# Nanobody swaps against a Thermotogales RNA-binding S4 domain-containing protein

Target sequence: MRIDKFLKLSGLIKRRKVSQEMIKAKMVKRNGITLKAGSRISEGDVLEIEFYNKRLKIRVKNLDPKKPEYEVLEETRVWSDSP

Starting nanobody, numbered sequentially along the chain: QVQLVESGGGLVQAGGSLRLSCAASGNIRHINRMGWYRQTPGSQRELVATILRVPSAGAGNTNYVDSVKGRFTISGDNAKNTVYLQMSSLKPEDTAVYYCNLIQFGIGDDDDDKYWGQGTQVTVSS

Structure prediction before any mutation:
């Protein structure tokens, strides 16, 4: 399953266009490797998603074609500088 | 925690032009959507134009309601967290209160955070 489709269908990022822009911005990694919009993921993959002031680490539970599932492994607050 | 300050509304003759500005301040996320909605008495707010703001250079995705395509242009200045609505070939039916909107997207179970400006009146006389 493509990463951008997974993020939308799982409900992790509800808008496919937003997920595509996050991937372009290098905000989604697997094992320290930045994913591309066309990247495919597998069941059991561990993904790191940095979003705003938060970083999520998740595991892909399944790739159900209608509602793929994930579990949250870690949630870390990330400080952002405001000018 | 986010404030939107609108400017540029007013009275203009049909066929004229007007430029609205909306400056966002506070804790703004790197990827957000800003836009303009308008409302006339007795109606729901109508989408006018949106722009997806992204950290990379280059314009984000824009959307327009059909009735303003070719006449209105939404643009942004990421360094100032500001968006503009350039309105041209104005018609009496464009008369409305124009509201700035900002959406900061949620992740996982988090909801989106939505912010509205106070609105600015645009009046197009015939």
């Amino acid at each position: 399953m493509r990463i951008d489709k997974f993020l939308k269908l799982s409900g992790l990022i509800k808008r496919r266009k937003v997920s595509q822009e996050m991937i372009k911005a290098k905000m989604v990694k697997r094992n320290g490797i930045t994913l591309k919009a066309g990247s495919r993921i597998s069941e059991g993959d561990v993904l790191e998603i940095e979003f705003y002031n938060k970083r999520l680490k998740i595991r892909v539970k399944n790739l159900d074609p209608k509602k793929p599932e994930y579990e949250v492994l870690e949630e870390t607050r990330v400080w952002s500088d405001s000018p | 925690q986010v404030q939107l300050v609108e400017s540029g509304g007013g009275l203009v003759q049909a066929g004229g032009s007007l430029r609205l500005s909306c400056a966002a301040s506070g804790n703004i996320r790197h990827i957000n959507r800003m836009g303009w909605y308008r409302q006339t008495p007795g109606s729901q707010r109508e989408l006018v134009a949106t722009i997806l703001r992204v950290p990379s250079a280059g314009a984000g995705n824009t959307n327009y309601v059909d009735s303003v395509k070719g006449r209105f242009t939404i643009s942004g200045d990421n360094a100032k967290n500001t968006v503009y609505l350039q309105m041209s070939s104005l018609k009496p039916e464009d008369t409305a209160v124009y509201y700035c909107n900002l959406i900061q997207f949620g992740i996982g179970d988090d909801d989106d955070d939505k912010y509205w400006g106070q609105g600015t009146q645009v009046t197009v006389s015939s």

All structures were computed, and each swap's effect was inferred from the predicted interface rather than measured.

## F105L and I107D

In CDR3, Phe105 lay against target Arg15 and Val18, and Ile107 against target Leu12, Ile13, Ile49, Phe51 and Leu56. The variant was predicted to bind worse than the starting design, with no reliable pose. Burying aspartate's charge among hydrophobic residues was probably costly, though the smaller Leu105 may have contributed.

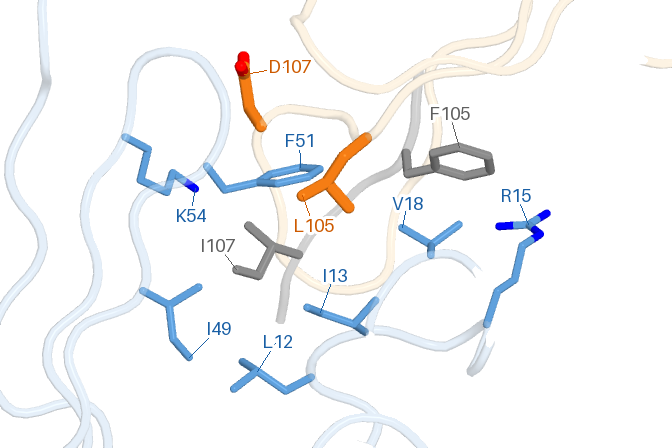
F105L and I107D on the earlier pose near target Arg15, Val18 and Phe51, with old side chains gray, new ones orange and target residues blue. In every panel, a dashed line is a polar contact in that particular model; the description keeps to bonds found in a majority of the models.

## V54T

Val54 in CDR2 rested on target Glu21. Engineered into the current lead, still the starting design, V54T loosened predicted binding. No dependable pose emerged, and the contacts did not explain why adding a hydroxyl while keeping the shape mattered here.

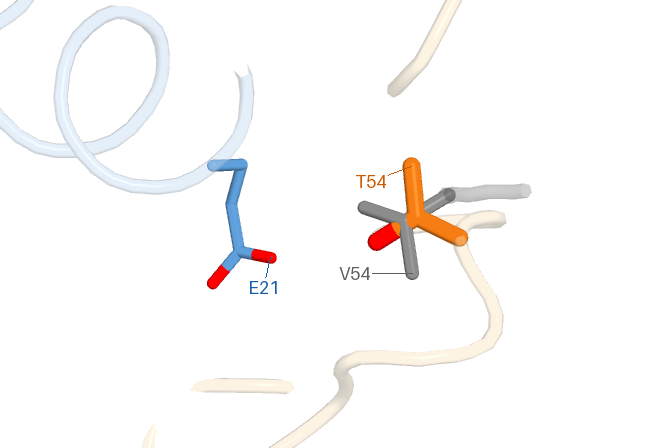
V54T on the earlier pose beside target Glu21.

## N27D and G108L

Asn27 in CDR1 grazed target Ser80, while Gly108 in CDR3 shared a backbone hydrogen bond with target Leu12. With both swaps, predicted binding went down and the pose became uncertain. The backbone pairing may have needed glycine's flexibility, but the added charge was not tested separately.

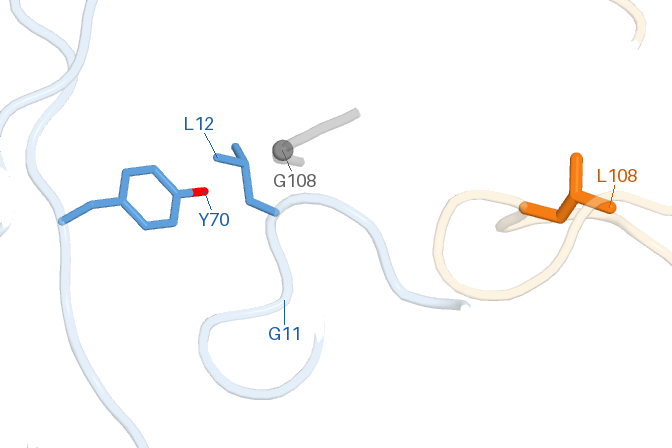
G108L on the earlier pose near target Gly11, Leu12 and Tyr70.

## L52F and G108S

Leu52 in CDR2 brushed target Lys17 and Glu21, and Gly108 paired with the backbone of target Leu12. This variant was expected to bind worse and could not be placed confidently. Even serine may have hindered that pairing, or the phenylalanine ring may have fitted poorly.

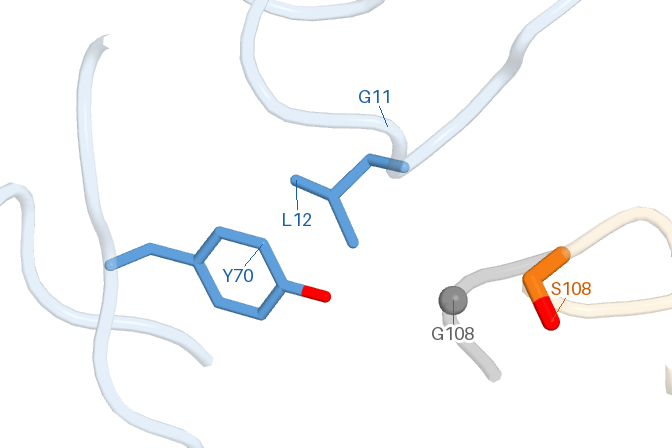
G108S near target Gly11, Leu12 and Tyr70.

## I31V and D110K

Ile31 in CDR1 packed against target Glu21 and Met22, and Asp110 in CDR3 formed a salt bridge with target Lys54. Introduced into the current lead, the swaps weakened predicted binding and left no trustworthy pose. Lysine facing lysine would replace attraction with repulsion, and the shorter valine may also have lost packing.

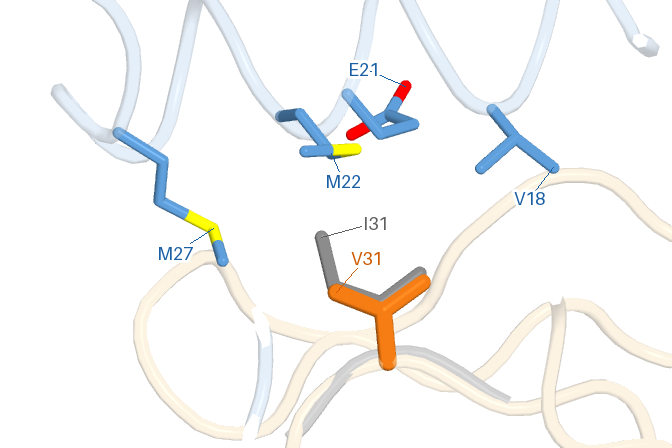
I31V on the earlier pose near target Glu21, Met22 and Met27.

## R29S

Arg29 in CDR1 leaned on target Tyr52. With serine there, predicted binding fell below the current lead's, and no pose was convincing. In this background, the loop may have depended on arginine's reach to the ring.

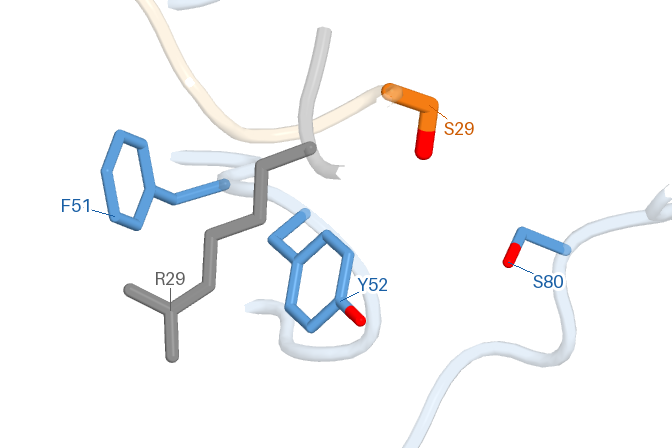
R29S on the earlier pose near target Phe51 and Tyr52.

## R29Q and I103V

Arg29 touched target Tyr52, whereas Ile103 in CDR3 had no consistent target contact. The variant was predicted to bind better and became the current lead.

The pose shifted, and Gln29 packed against both target Phe51 and Tyr52. Binder Ile31 gained target Met27 and Phe51, while binder Ile107 lost target Leu12 and gained Lys54. A neutral residue may have suited the aromatic patch better, but Val103 could also have reshaped CDR3.

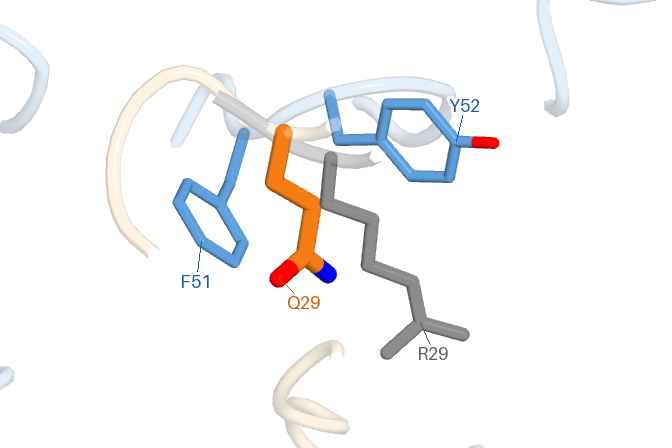
R29Q beside target Phe51 and Tyr52.

## V54T and Q104H

Val54 contacted target Glu21, and Gln104 in CDR3 lay against target Tyr52. Built into the current lead, these swaps sharply loosened predicted binding, and the pose was unresolved. A rigid histidine ring may have fitted the tyrosine less well than a flexible amide, though its effect was not isolated.

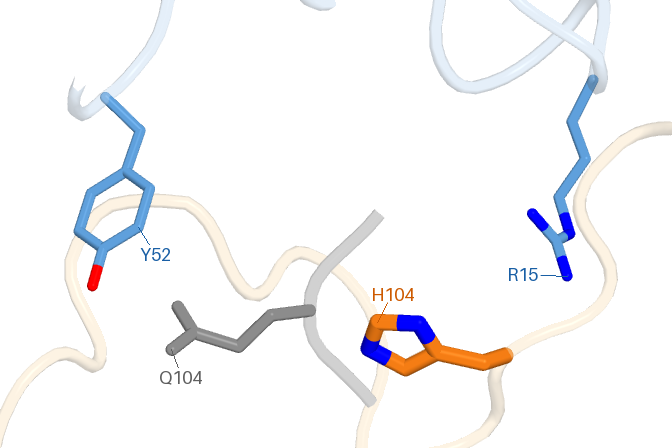
Q104H on the earlier pose near target Arg15 and Tyr52.

## F105L and D111E

Phe105 covered target Arg15 and Val18, while Asp111 in CDR3 only skimmed target Lys14. Predicted binding dropped steeply against the current lead, with no reliable pose. D111E kept its charge, so the likelier cause was losing an aromatic face suited to both arginine and valine.

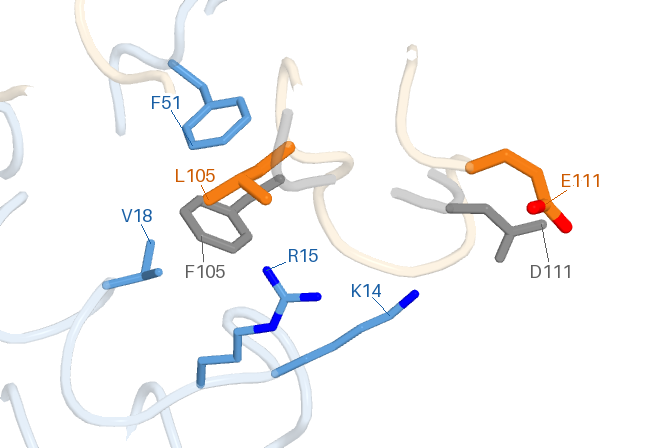
F105L and D111E near target Lys14, Arg15 and Val18.

## I28Y and L52Y

Ile28 in CDR1 lightly touched target Tyr52, as binder Leu52 did target Lys17 and Glu21. The double-tyrosine variant was predicted to bind worse. Tyr28 still only grazed its partner, while the new CDR2 tyrosine packed against target Lys17. These contacts did not account for the decline.

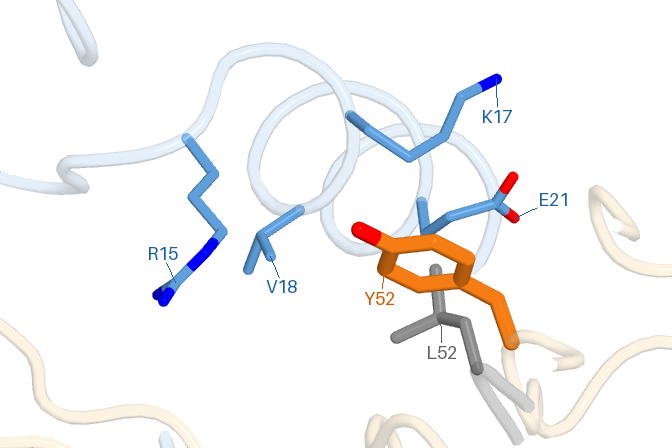
L52Y near target Lys17, Val18 and Glu21.

## Q29S and Q104H

Gln29 sat against target Phe51 and Tyr52, and Gln104 against the same tyrosine. Placed in the current lead, the swaps greatly weakened predicted binding and gave no credible pose. Histidine was the stronger suspect, since the other variant carrying Q104H had also fallen sharply.

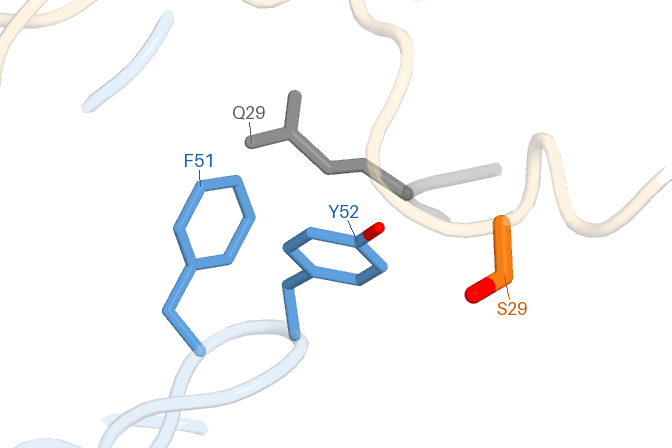
Q29S on the earlier pose beside target Phe51 and Tyr52.

## G108W and D112A

Gly108 bonded to the backbone of target Leu12, and Asp112 in CDR3 formed a salt bridge with target Arg15. Here predicted binding was far below the current lead's, and placement was uncertain. Tryptophan probably crowded the backbone pairing, while alanine could not keep the bridge.

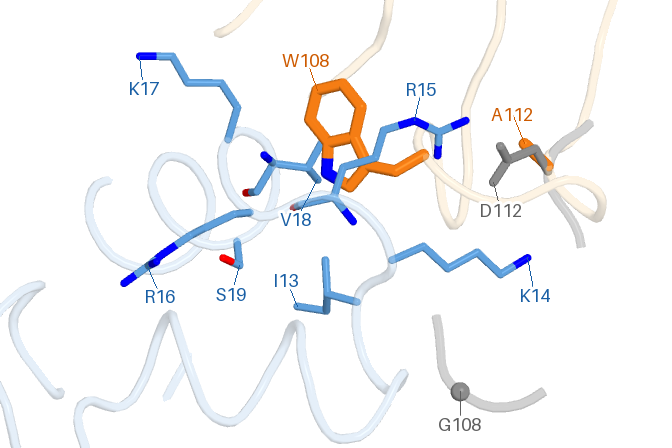
G108W and D112A on the earlier pose near target Ile13, Lys14 and Arg15.

## H30N and V54T

His30 in CDR1 brushed target Met27, and Val54 rested on target Glu21. This variant was expected to bind better and became the current lead.

Asn30 and Thr54 kept the same contacts, leaving the gain unexplained. V54T had fared worse alone in the starting design, so Asn30 or the altered background may have made the difference.

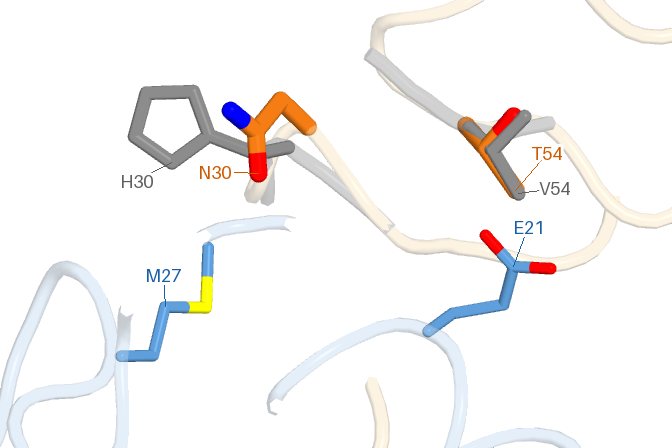
H30N and V54T near target Met27 and Glu21.

## I28L and L52G

Ile28 had no stable target contact in this lead, while Leu52 packed against target Lys17. Engineered in together, the swaps loosened predicted binding substantially, with no dependable pose. Glycine removed the side chain meeting the lysine's hydrocarbon stem and may have destabilized CDR2, making it the likelier cause.

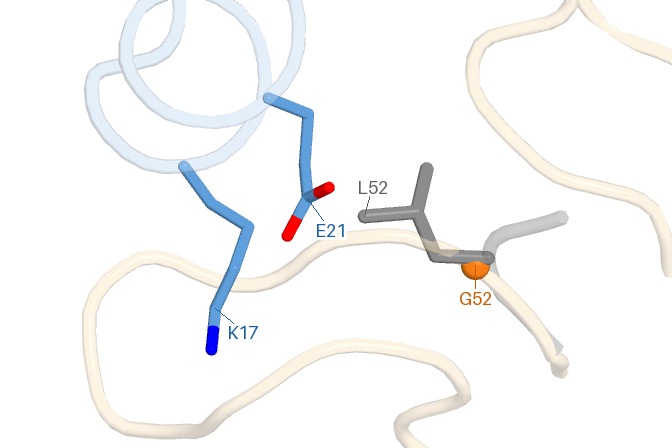
L52G on the earlier pose near target Lys17 and Glu21.

## D109N and D112A

Asp109 in CDR3 grazed target Lys54 and Tyr70, and Asp112 was salt-bridged to target Arg15. With both neutralized, predicted binding plunged and no pose was secure. Removing negative charge probably cost attraction to this basic surface, although neither swap was tested alone.

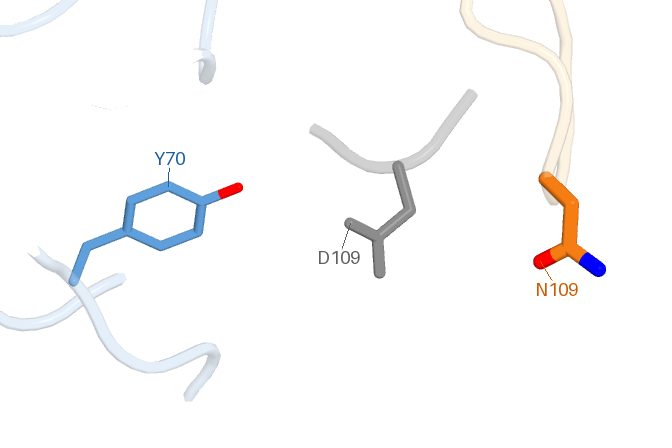
D109N on the earlier pose beside target Tyr70.

## I107M

Ile107 packed against target Phe51, Lys54 and Leu56, with a backbone hydrogen bond to that lysine. The variant was predicted to bind about as well as the current lead, which stayed unchanged. Met107 kept those interactions and also reached target Leu12, Ile13 and Ile49. The site apparently accepted another hydrophobic shape without rewarding the extra reach.

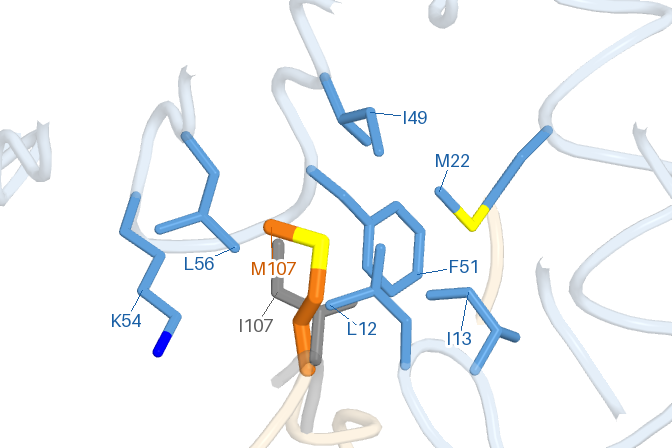
I107M among target Leu12, Ile13, Ile49, Phe51, Lys54 and Leu56.

## Q29S

Gln29 lay against target Phe51 and Tyr52. Engineered alone into the current lead, Q29S tightened predicted binding and was carried forward.

Ser29 retained both aromatic partners. Binder Ile107 gained target Met22 and binder Asp110 gained a hydrogen bond to target Asn53, while binder Gln104 lost its hydrogen bond to target Tyr52. The smaller residue may have let the loops settle differently. Serine had fared worse in the starting design, so its benefit seemed to depend on the intervening swaps.

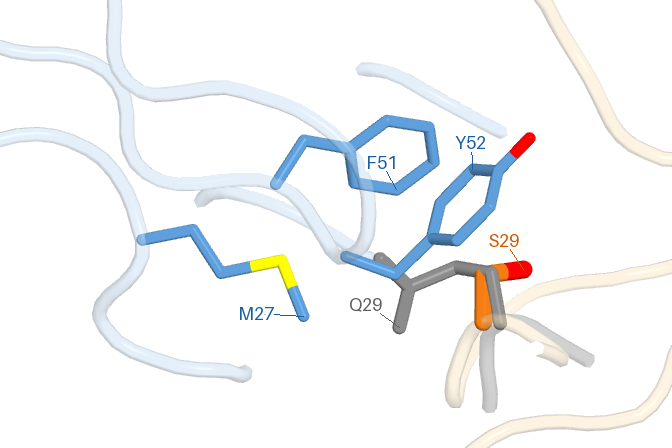
Q29S near target Met27, Phe51 and Tyr52.

## I28N and G108S

Ile28 skimmed target Tyr52, and Gly108 kept its backbone bond to target Leu12. With these swaps, predicted binding was far down on the current lead, and the pose was undetermined. Every replacement of Gly108 had fared poorly, suggesting a need for glycine, though each came with another swap.

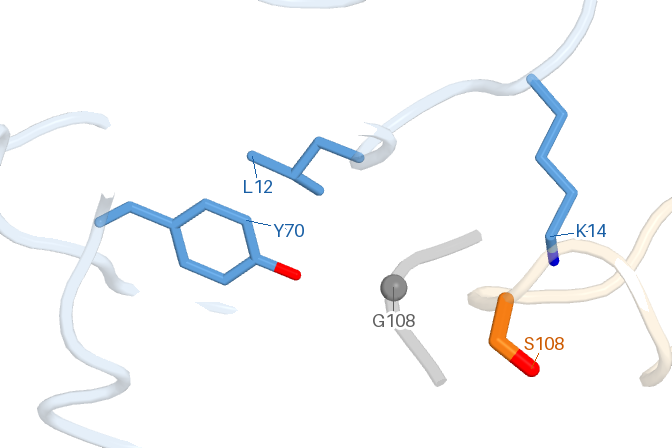
G108S on the earlier pose near target Leu12, Lys14 and Tyr70.

## The resulting design and what the target favors

The best design carried R29S, H30N, V54T and I103V: QVQLVESGGGLVQAGGSLRLSCAASGNISNINRMGWYRQTPGSQRELVATILRTPSAGAGNTNYVDSVKGRFTISGDNAKNTVYLQMSSLKPEDTAVYYCNLVQFGIGDDDDDKYWGQGTQVTVSS

It was predicted to bind far better than the start, with moderate confidence in its interface.

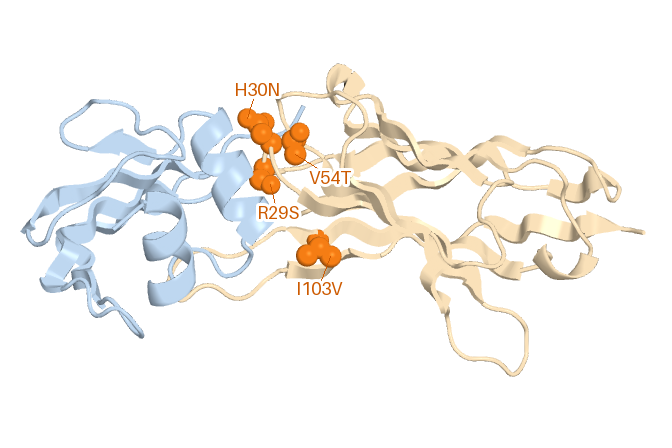
The whole complex, with the target pale blue, the nanobody pale orange and the changed side chains as orange spheres.

In CDR3, the predictions favored aromatic Phe105 against target Arg15 and Val18, isoleucine or methionine at 107 near target Phe51, and Gly108 pairing with the backbone of target Leu12. They also favored keeping the acidic residues, with binder Asp110 bridging target Lys54 and Arg77, and binder Asp112 having met target Arg15 in earlier leads.

Target Phe51 and Tyr52 suited a small, neutral residue at binder position 29 once the other retained swaps were present, with binder Asn27 and Gln104 also on the tyrosine. Binder Ile31 supplied hydrophobic packing against target Glu21, Met22 and Met27. Binder Leu52 and framework Asn61 met target Lys17, and binder Thr54 met target Glu21.

On evidence from paired swaps, the predictions argued against charge at 107, any side chain at 108, histidine at 104, leucine at 105, glycine or aromatic rings at 52, and neutralizing or reversing the CDR3 acids. Ser29 and Thr54 were favored only in context, so neither should be assumed to transfer alone.